# Substitutions in a minibinder for a bis(5'-nucleosyl)-tetraphosphatase

The target was bis(5'-nucleosyl)-tetraphosphatase [asymmetrical] from Candidatus Bipolaricaulota.

Target sequence: MPDERASGVILFRTTPAGRHYLIIKNRIGGHWGFPKGRLEPGEDELQAALREVREEVRITRLNLRPEFRERLAYRFVRDREVVNKEVTLFLAATDEEGIAEGSEIMALEWLPLPQALARLTYPEQRTALLRADAFLQALPRAEG

Starting binder sequence: MSEAEKKLKLLILDLIEKLQKDFPEEINEAADFARENGMSKEVLKFLSRIRKNFFELMFVLIEYLESQ

The predicted pose of the binder on its target:
Amino acid sequence: MPDERASGVILFRTTPAGRHYLIIKNRIGGHWGFPKGRLEPGEDELQAALREVREEVRITRLNLRPEFRERLAYRFVRDREVVNKEVTLFLAATDEEGIAEGSEIMALEWLPLPQALARLTYPEQRTALLRADAFLQALPRAEG
Amino acid sequence: MSEAEKKLKLLILDLIEKLQKDFPEEINEAADFARENGMSKEVLKFLSRIRKNFFELMFVLIEYLESQ
Repeated sequence: MPDERASGVILFRTTPAGRHYLIIKNRIGGHWGFPKGRLEPGEDELQAALREVREEVRITRLNLRPEFRERLAYRFVRDREVVNKEVTLFLAATDEEGIAEGSEIMALEWLPLPQALARLTYPEQRTALLRADAFLQALPRAEG
Repeated sequence: MSEAEKKLKLLILDLIEKLQKDFPEEINEAADFARENGMSKEVLKFLSRIRKNFFELMFVLIEYLESQ
């Protein structure tokens, strides 16, 4: 069982230049990643993910891809203890730009895949993005 | 585990915690600077590789400490 659980969303949109992903810079530590946060009492993972996206980047209208759910695990040290953290990431389209808001987020950028991969601080999140992009590439073309 | 071994473990945990906070922040700032100044993709890939290697090192150190 993990010591901490968090949930978030890989947000994407399609532009004339191609698919772009939302990458945010966290104020604490300056790490680039996806919008995410800890589960609150009574929340399931999706509820937490949607709340964190709304709170951190003010995106409320999104088109969830329910067949995609990526679970990450990693360890870090806090207060002289090893902490096992589990993060669940959902995948959703949005046409909203988003706003860096609140005390937790310094910046946000919409980036194509190569730049997003290079920007992400943690290797587990890079792996999750690769899997999300592969998932989207495998979907049938609906718009021709 | 002796008292000395316990103390060493705590010192290493303090070091890992400090490095996990500071190193990613500094390397990200270097990468941001390189990007803002239009430096080559090779420079950006090098900085990304340094960051990747750092997290691999942290993984190994934490595994060692937990095996004690």

All structures and effects on binding described here were computed, and none was measured in a laboratory.

## Trial 1. E17L, F55E and I62K

Together, E17L, F55E and I62K were predicted to impair binding severely. Binder Glu17 had hydrogen-bonded to the backbone of target Asp79, Phe55 had lain against target Thr121, Tyr122 and Pro123, and Ile62 against target Arg75, Val77 and Val82. No reliable complex was obtained. Losing a polar anchor and charging two nonpolar contacts could each have contributed.

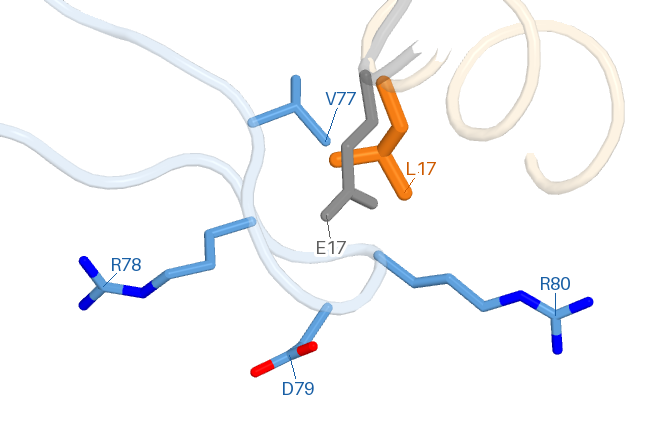
E17L overlaid on the earlier pose near target Val77, Arg78, Asp79 and Arg80, with the old side chain gray, the new one orange and target residues blue. In every panel, a dashed line is a polar contact in that particular model; the text follows the consensus of the predictions, so the two can differ.

## Trial 2. F55L

The predicted effect of F55L was strongly negative, and the binder could no longer be placed with confidence. Leucine kept the position hydrophobic, but probably could not reproduce the fit of the flat ring against target Thr121, Tyr122 and Pro123.

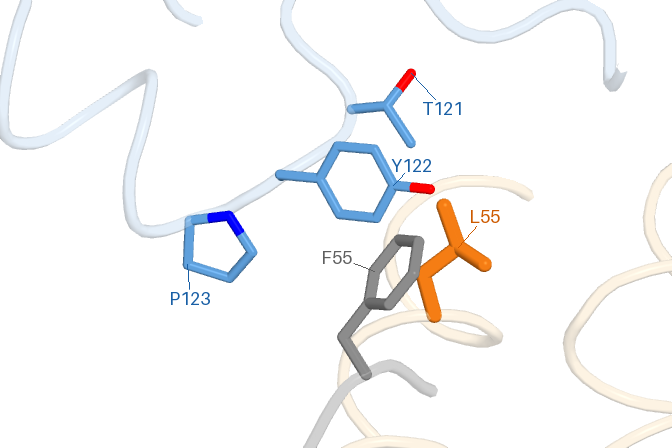
F55L beside target Thr121, Tyr122 and Pro123.

## Trial 3. D14Y

D14Y was expected to give a much weaker binder. Binder Asp14 had formed a salt bridge with target Arg80, which a neutral tyrosine cannot make. Losing this charge pair may explain why the variant had no dependable binding geometry.

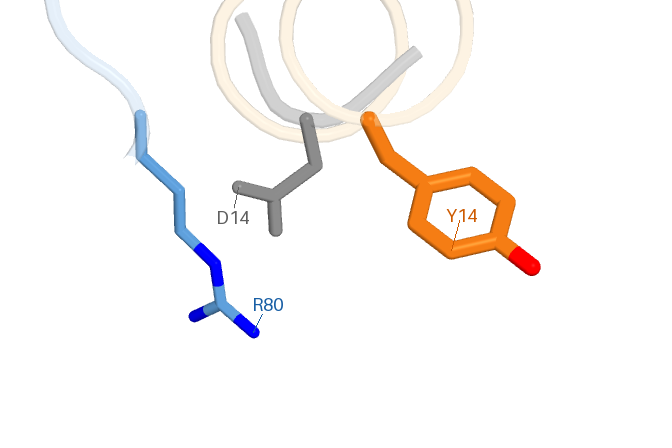
D14Y beside target Arg80.

## Trial 4. E25K

E25K was predicted to improve binding, and the variant became the best design so far. The new lysine rested on target Gly29, as the glutamate had. Elsewhere, binder Asp32 gained contact with target Trp32, while binder Ile62 lost contact with target Val77. These shifts did not readily explain the benefit of reversing the charge.

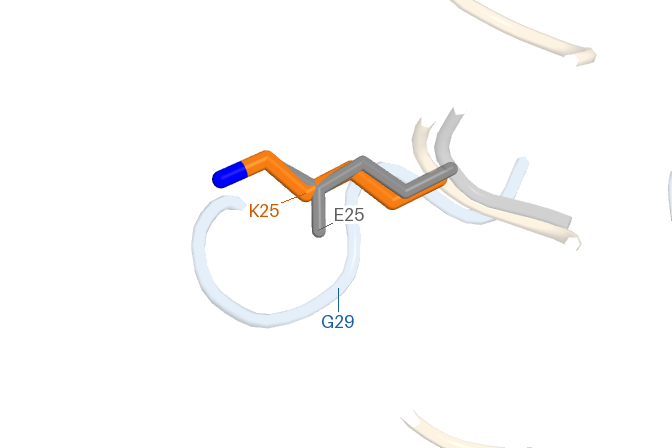
E25K beside target Gly29.

## Trial 5. L10E, L13W and R51Q

Combining L10E, L13W and R51Q had a large negative predicted effect relative to the E25K design. Binder Glu10 turned a marginal contact with target Arg80 into a salt bridge, and Trp13 kept the leucine's contacts with target Val77 and Arg80. However, Gln51 lacked the arginine's hydrogen bond to the backbone of target Ala118, and binder Glu17 lost its contacts with target Val77, Arg78 and Asp79. The bulky tryptophan may have displaced Glu17, although it was not tested alone.

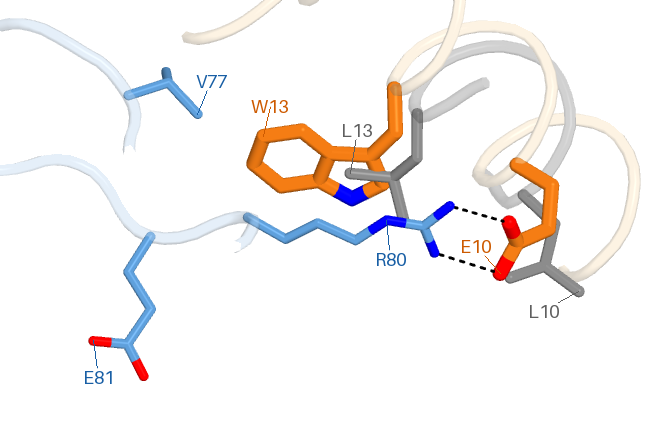
L13W and L10E near target Val77, Arg80 and Glu81, with the old binder overlaid on the new pose.

## Trial 6. I16F, N28D and E66Y

The variant carrying I16F, N28D and E66Y was expected to be a far weaker binder, and its placement was uncertain. Binder Ile16 and Glu66 had contacted target Val77 and Arg75, where aromatic rings might fit poorly. Binder Asn28 had hydrogen-bonded to target Thr121 and the Gly30 backbone, and aspartate lacks its amide donor. The three effects could not be separated.

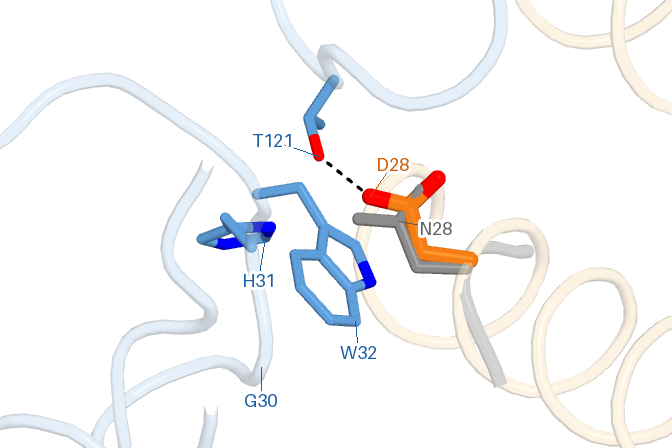
N28D near target Gly30, His31, Trp32 and Thr121.

## Trial 7. D14E, E17L and L65N

D14E, E17L and L65N were jointly predicted to impair binding greatly, leaving no credible complex. Glutamate kept the charge that binder Asp14 had offered target Arg80, though with a longer reach, and binder Leu65 had only grazed target Val82. A plausible cause was Leu17, whose side chain could not replace the glutamate's hydrogen bonds to the backbone of target Asp79 and Arg80.

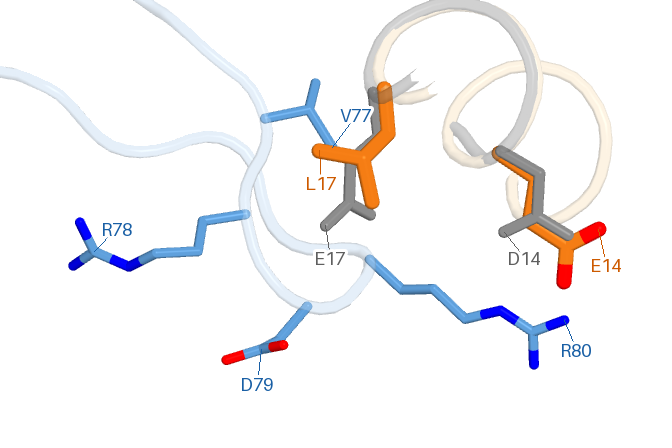
E17L and D14E overlaid on the earlier pose near target Val77, Arg78, Asp79 and Arg80.

## Trial 8. R51H

For R51H, the predicted effect was negative. Histidine still touched target Thr121 and no longer placed a full positive charge near target Arg126, but the hydrogen bond to the target Ala118 backbone disappeared. Binder Asn28 also lost its hydrogen bond to Thr121. The arginine's reach apparently mattered more than its unfavorable charge.

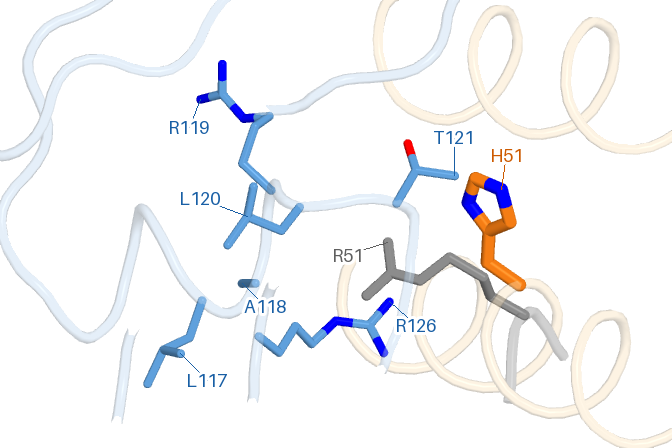
R51H near target Ala118, Thr121, Arg126 and neighboring residues.

## Trial 9. E17V, K25R and I62Q

With E17V, K25R and I62Q, the design was expected to bind much more weakly, and no convincing pose emerged. K25R preserved the charge beside target Gly29, while I62Q made a contact with target Arg75 polar. Valine, like leucine earlier, removed the carboxylate at binder position 17, again suggesting a need for its hydrogen bonds to the target loop.

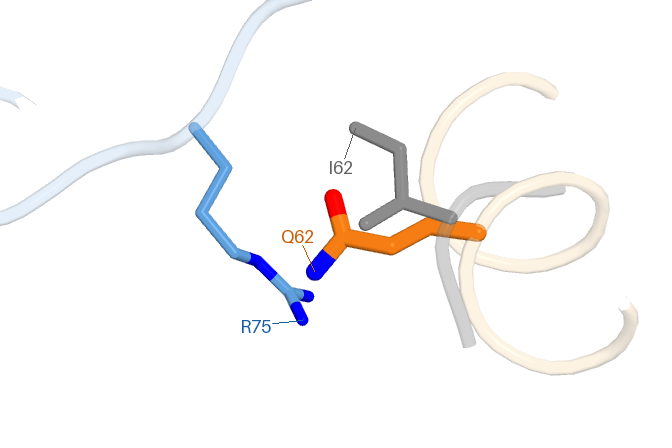
I62Q overlaid on the earlier pose beside target Arg75.

## Trial 10. F55S

F55S was predicted to impair binding. The small serine made no lasting contact with the target, giving up the ring's packing on Thr121, Tyr122 and Pro123. Binder Asn28 also traded its hydrogen bond to target Thr121 for one to the Gly29 backbone. The contacts did not explain why serine cost less here than leucine had in the starting design.

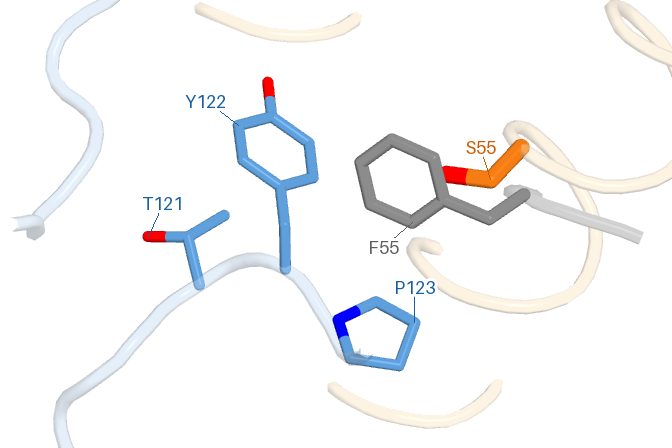
F55S beside target Thr121, Tyr122 and Pro123.

## Trial 11. F59L and I62V

The predicted effect of F59L with I62V was strongly negative, with no well-defined complex. Binder Phe59 had only brushed target Arg75, whereas Ile62 had rested against it. Both replacements were smaller, so they may have loosened packing against the arginine or between the binder's helices.

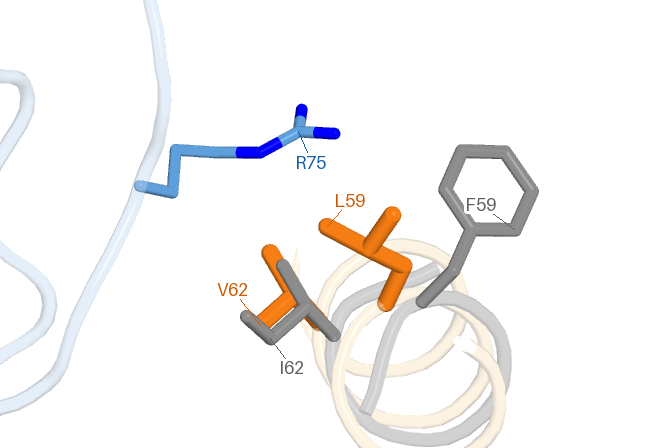
I62V and F59L beside target Arg75.

## Trial 12. P24F, L65E and E66I

P24F, L65E and E66I were expected to yield a stronger binder, and all three were carried forward. Whereas binder Pro24 had scarcely reached target Thr121, Phe24 lay against target His31, Thr121 and Tyr122. Binder Glu65 made no persistent contact, and Ile66 touched target Val82 as well as Arg75. Binder Asn28 exchanged its hydrogen bonds for one to the target Gly29 backbone. The added aromatic packing was a likely contributor, though it was not isolated.

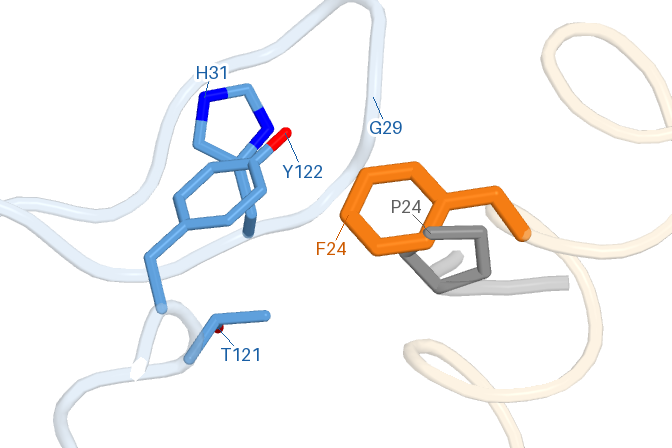
P24F near target Gly29, His31, Thr121 and Tyr122.

## Trial 13. L10Y, L13I and E17R

L10Y, L13I and E17R were predicted to impair binding sharply, and the binder's position became unreliable. Binder Leu10 had lightly touched target Arg80, and Leu13 had contacted target Val77 and Arg80. Arg17 might have paired with target Asp79, but it removed the hydrogen-bond acceptor and brought positive charge toward target Arg78 and Arg80, which may have outweighed any gain.

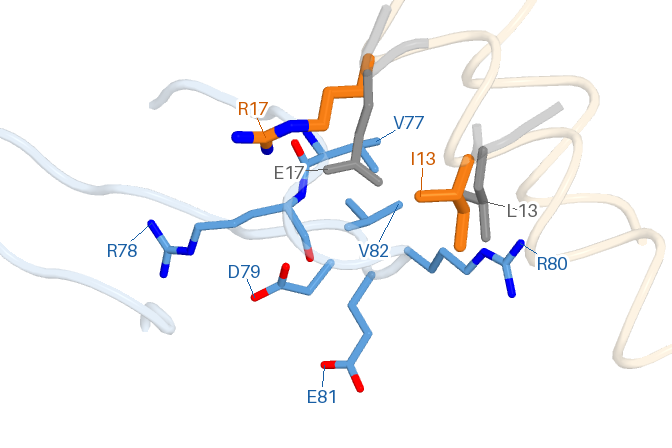
E17R and L13I overlaid on the earlier pose near target Val77 through Val82.

## Trial 14. E5G and F54Y

The predicted effect of E5G with F54Y was positive, and both entered the best design so far. Neither position contacted the target consistently before or after substitution, and binder Ile66 lost its contact with target Val82. The interface therefore offered no explanation for the gain.

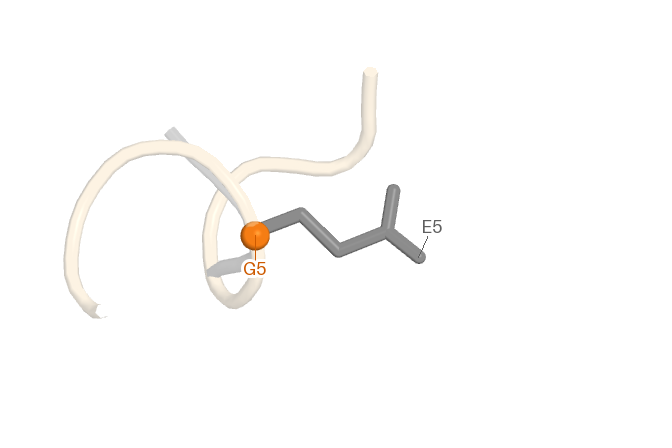
E5G, with no target residue close enough to be drawn.

## Trial 15. L13A, E65L and I66E

L13A, E65L and I66E were predicted to improve binding and were kept, returning positions 65 and 66 to their starting residues. Binder Leu65 settled against target Val82, and Glu66 touched that valine while forming a salt bridge with target Arg75. Binder Ala13 gave up target Val77 but retained Arg80, which binder Leu10 now also contacted. Binder Glu17 no longer sat close to the like charge of target Asp79. Better charge matching and a closer fit to the loop may both have helped.

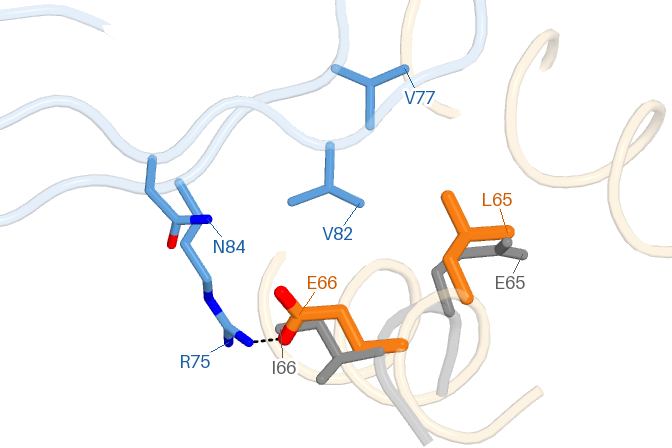
I66E and E65L near target Arg75, Val77, Val82 and Asn84.

## Trial 16. F55Y and I62M

F55Y with I62M was expected to produce a much weaker binder. Binder Met62 added target Phe76 and Val77 to the isoleucine's contacts with Arg75 and Val82. Binder Tyr55 hydrogen-bonded to the target Thr121 backbone, but retained packing only on Pro123. Meanwhile, binder Phe24 left target His31, and binder Lys25 and Asn28 lost hydrogen bonds to the backbone of target Arg27 and Gly29. The larger side chains may have shifted the binder off that loop.

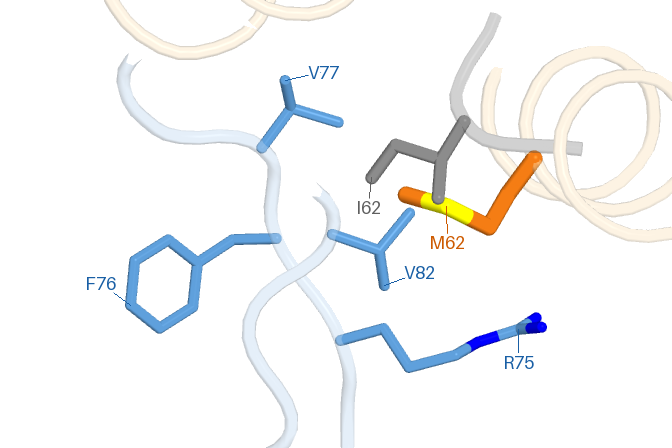
I62M near target Arg75, Phe76, Val77 and Val82.

## The resulting design and the target's preferences

The best design overall came from trial 15 and differed from the start by E5G, L13A, P24F, E25K and F54Y. It had a confidently modelled interface and was expected to be a much stronger binder.

Final binder sequence: MSEAGKKLKLLIADLIEKLQKDFFKEINEAADFARENGMSKEVLKFLSRIRKNYFELMFVLIEYLESQ

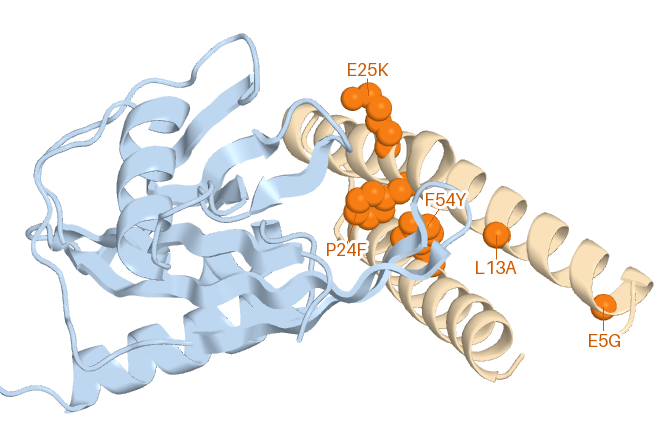
The final complex, with the target pale blue, the binder pale orange and side chains that differ from the start as orange spheres.

Along the target segment from Arg75 to Val82, the predictions favored acidic binder residues: Asp14 for target Arg80, Glu17 for the loop backbone, and Glu63 and Glu66 for target Arg75. Between them, the best design placed aliphatic side chains, with Ile16 on target Val77, Ile62 and Leu65 on target Val82, and a small Ala13 beside target Arg80.

Around target Thr121, Tyr122 and Pro123, the predictions favored phenylalanine at binder positions 24 and 55, with arginine at 51. Binder Lys25 and Asn28 supplied hydrogen bonds to the neighboring target loop, while binder Glu29 and Asp32 paired with target Lys25.

The predictions argued most directly against replacing binder Phe55 with leucine or serine, Asp14 with tyrosine, or Arg51 with histidine. Every replacement of binder Glu17 or Ile62 also fared poorly, although always alongside other substitutions. A new salt bridge or broader packing was not enough in variants that lost existing backbone hydrogen bonds.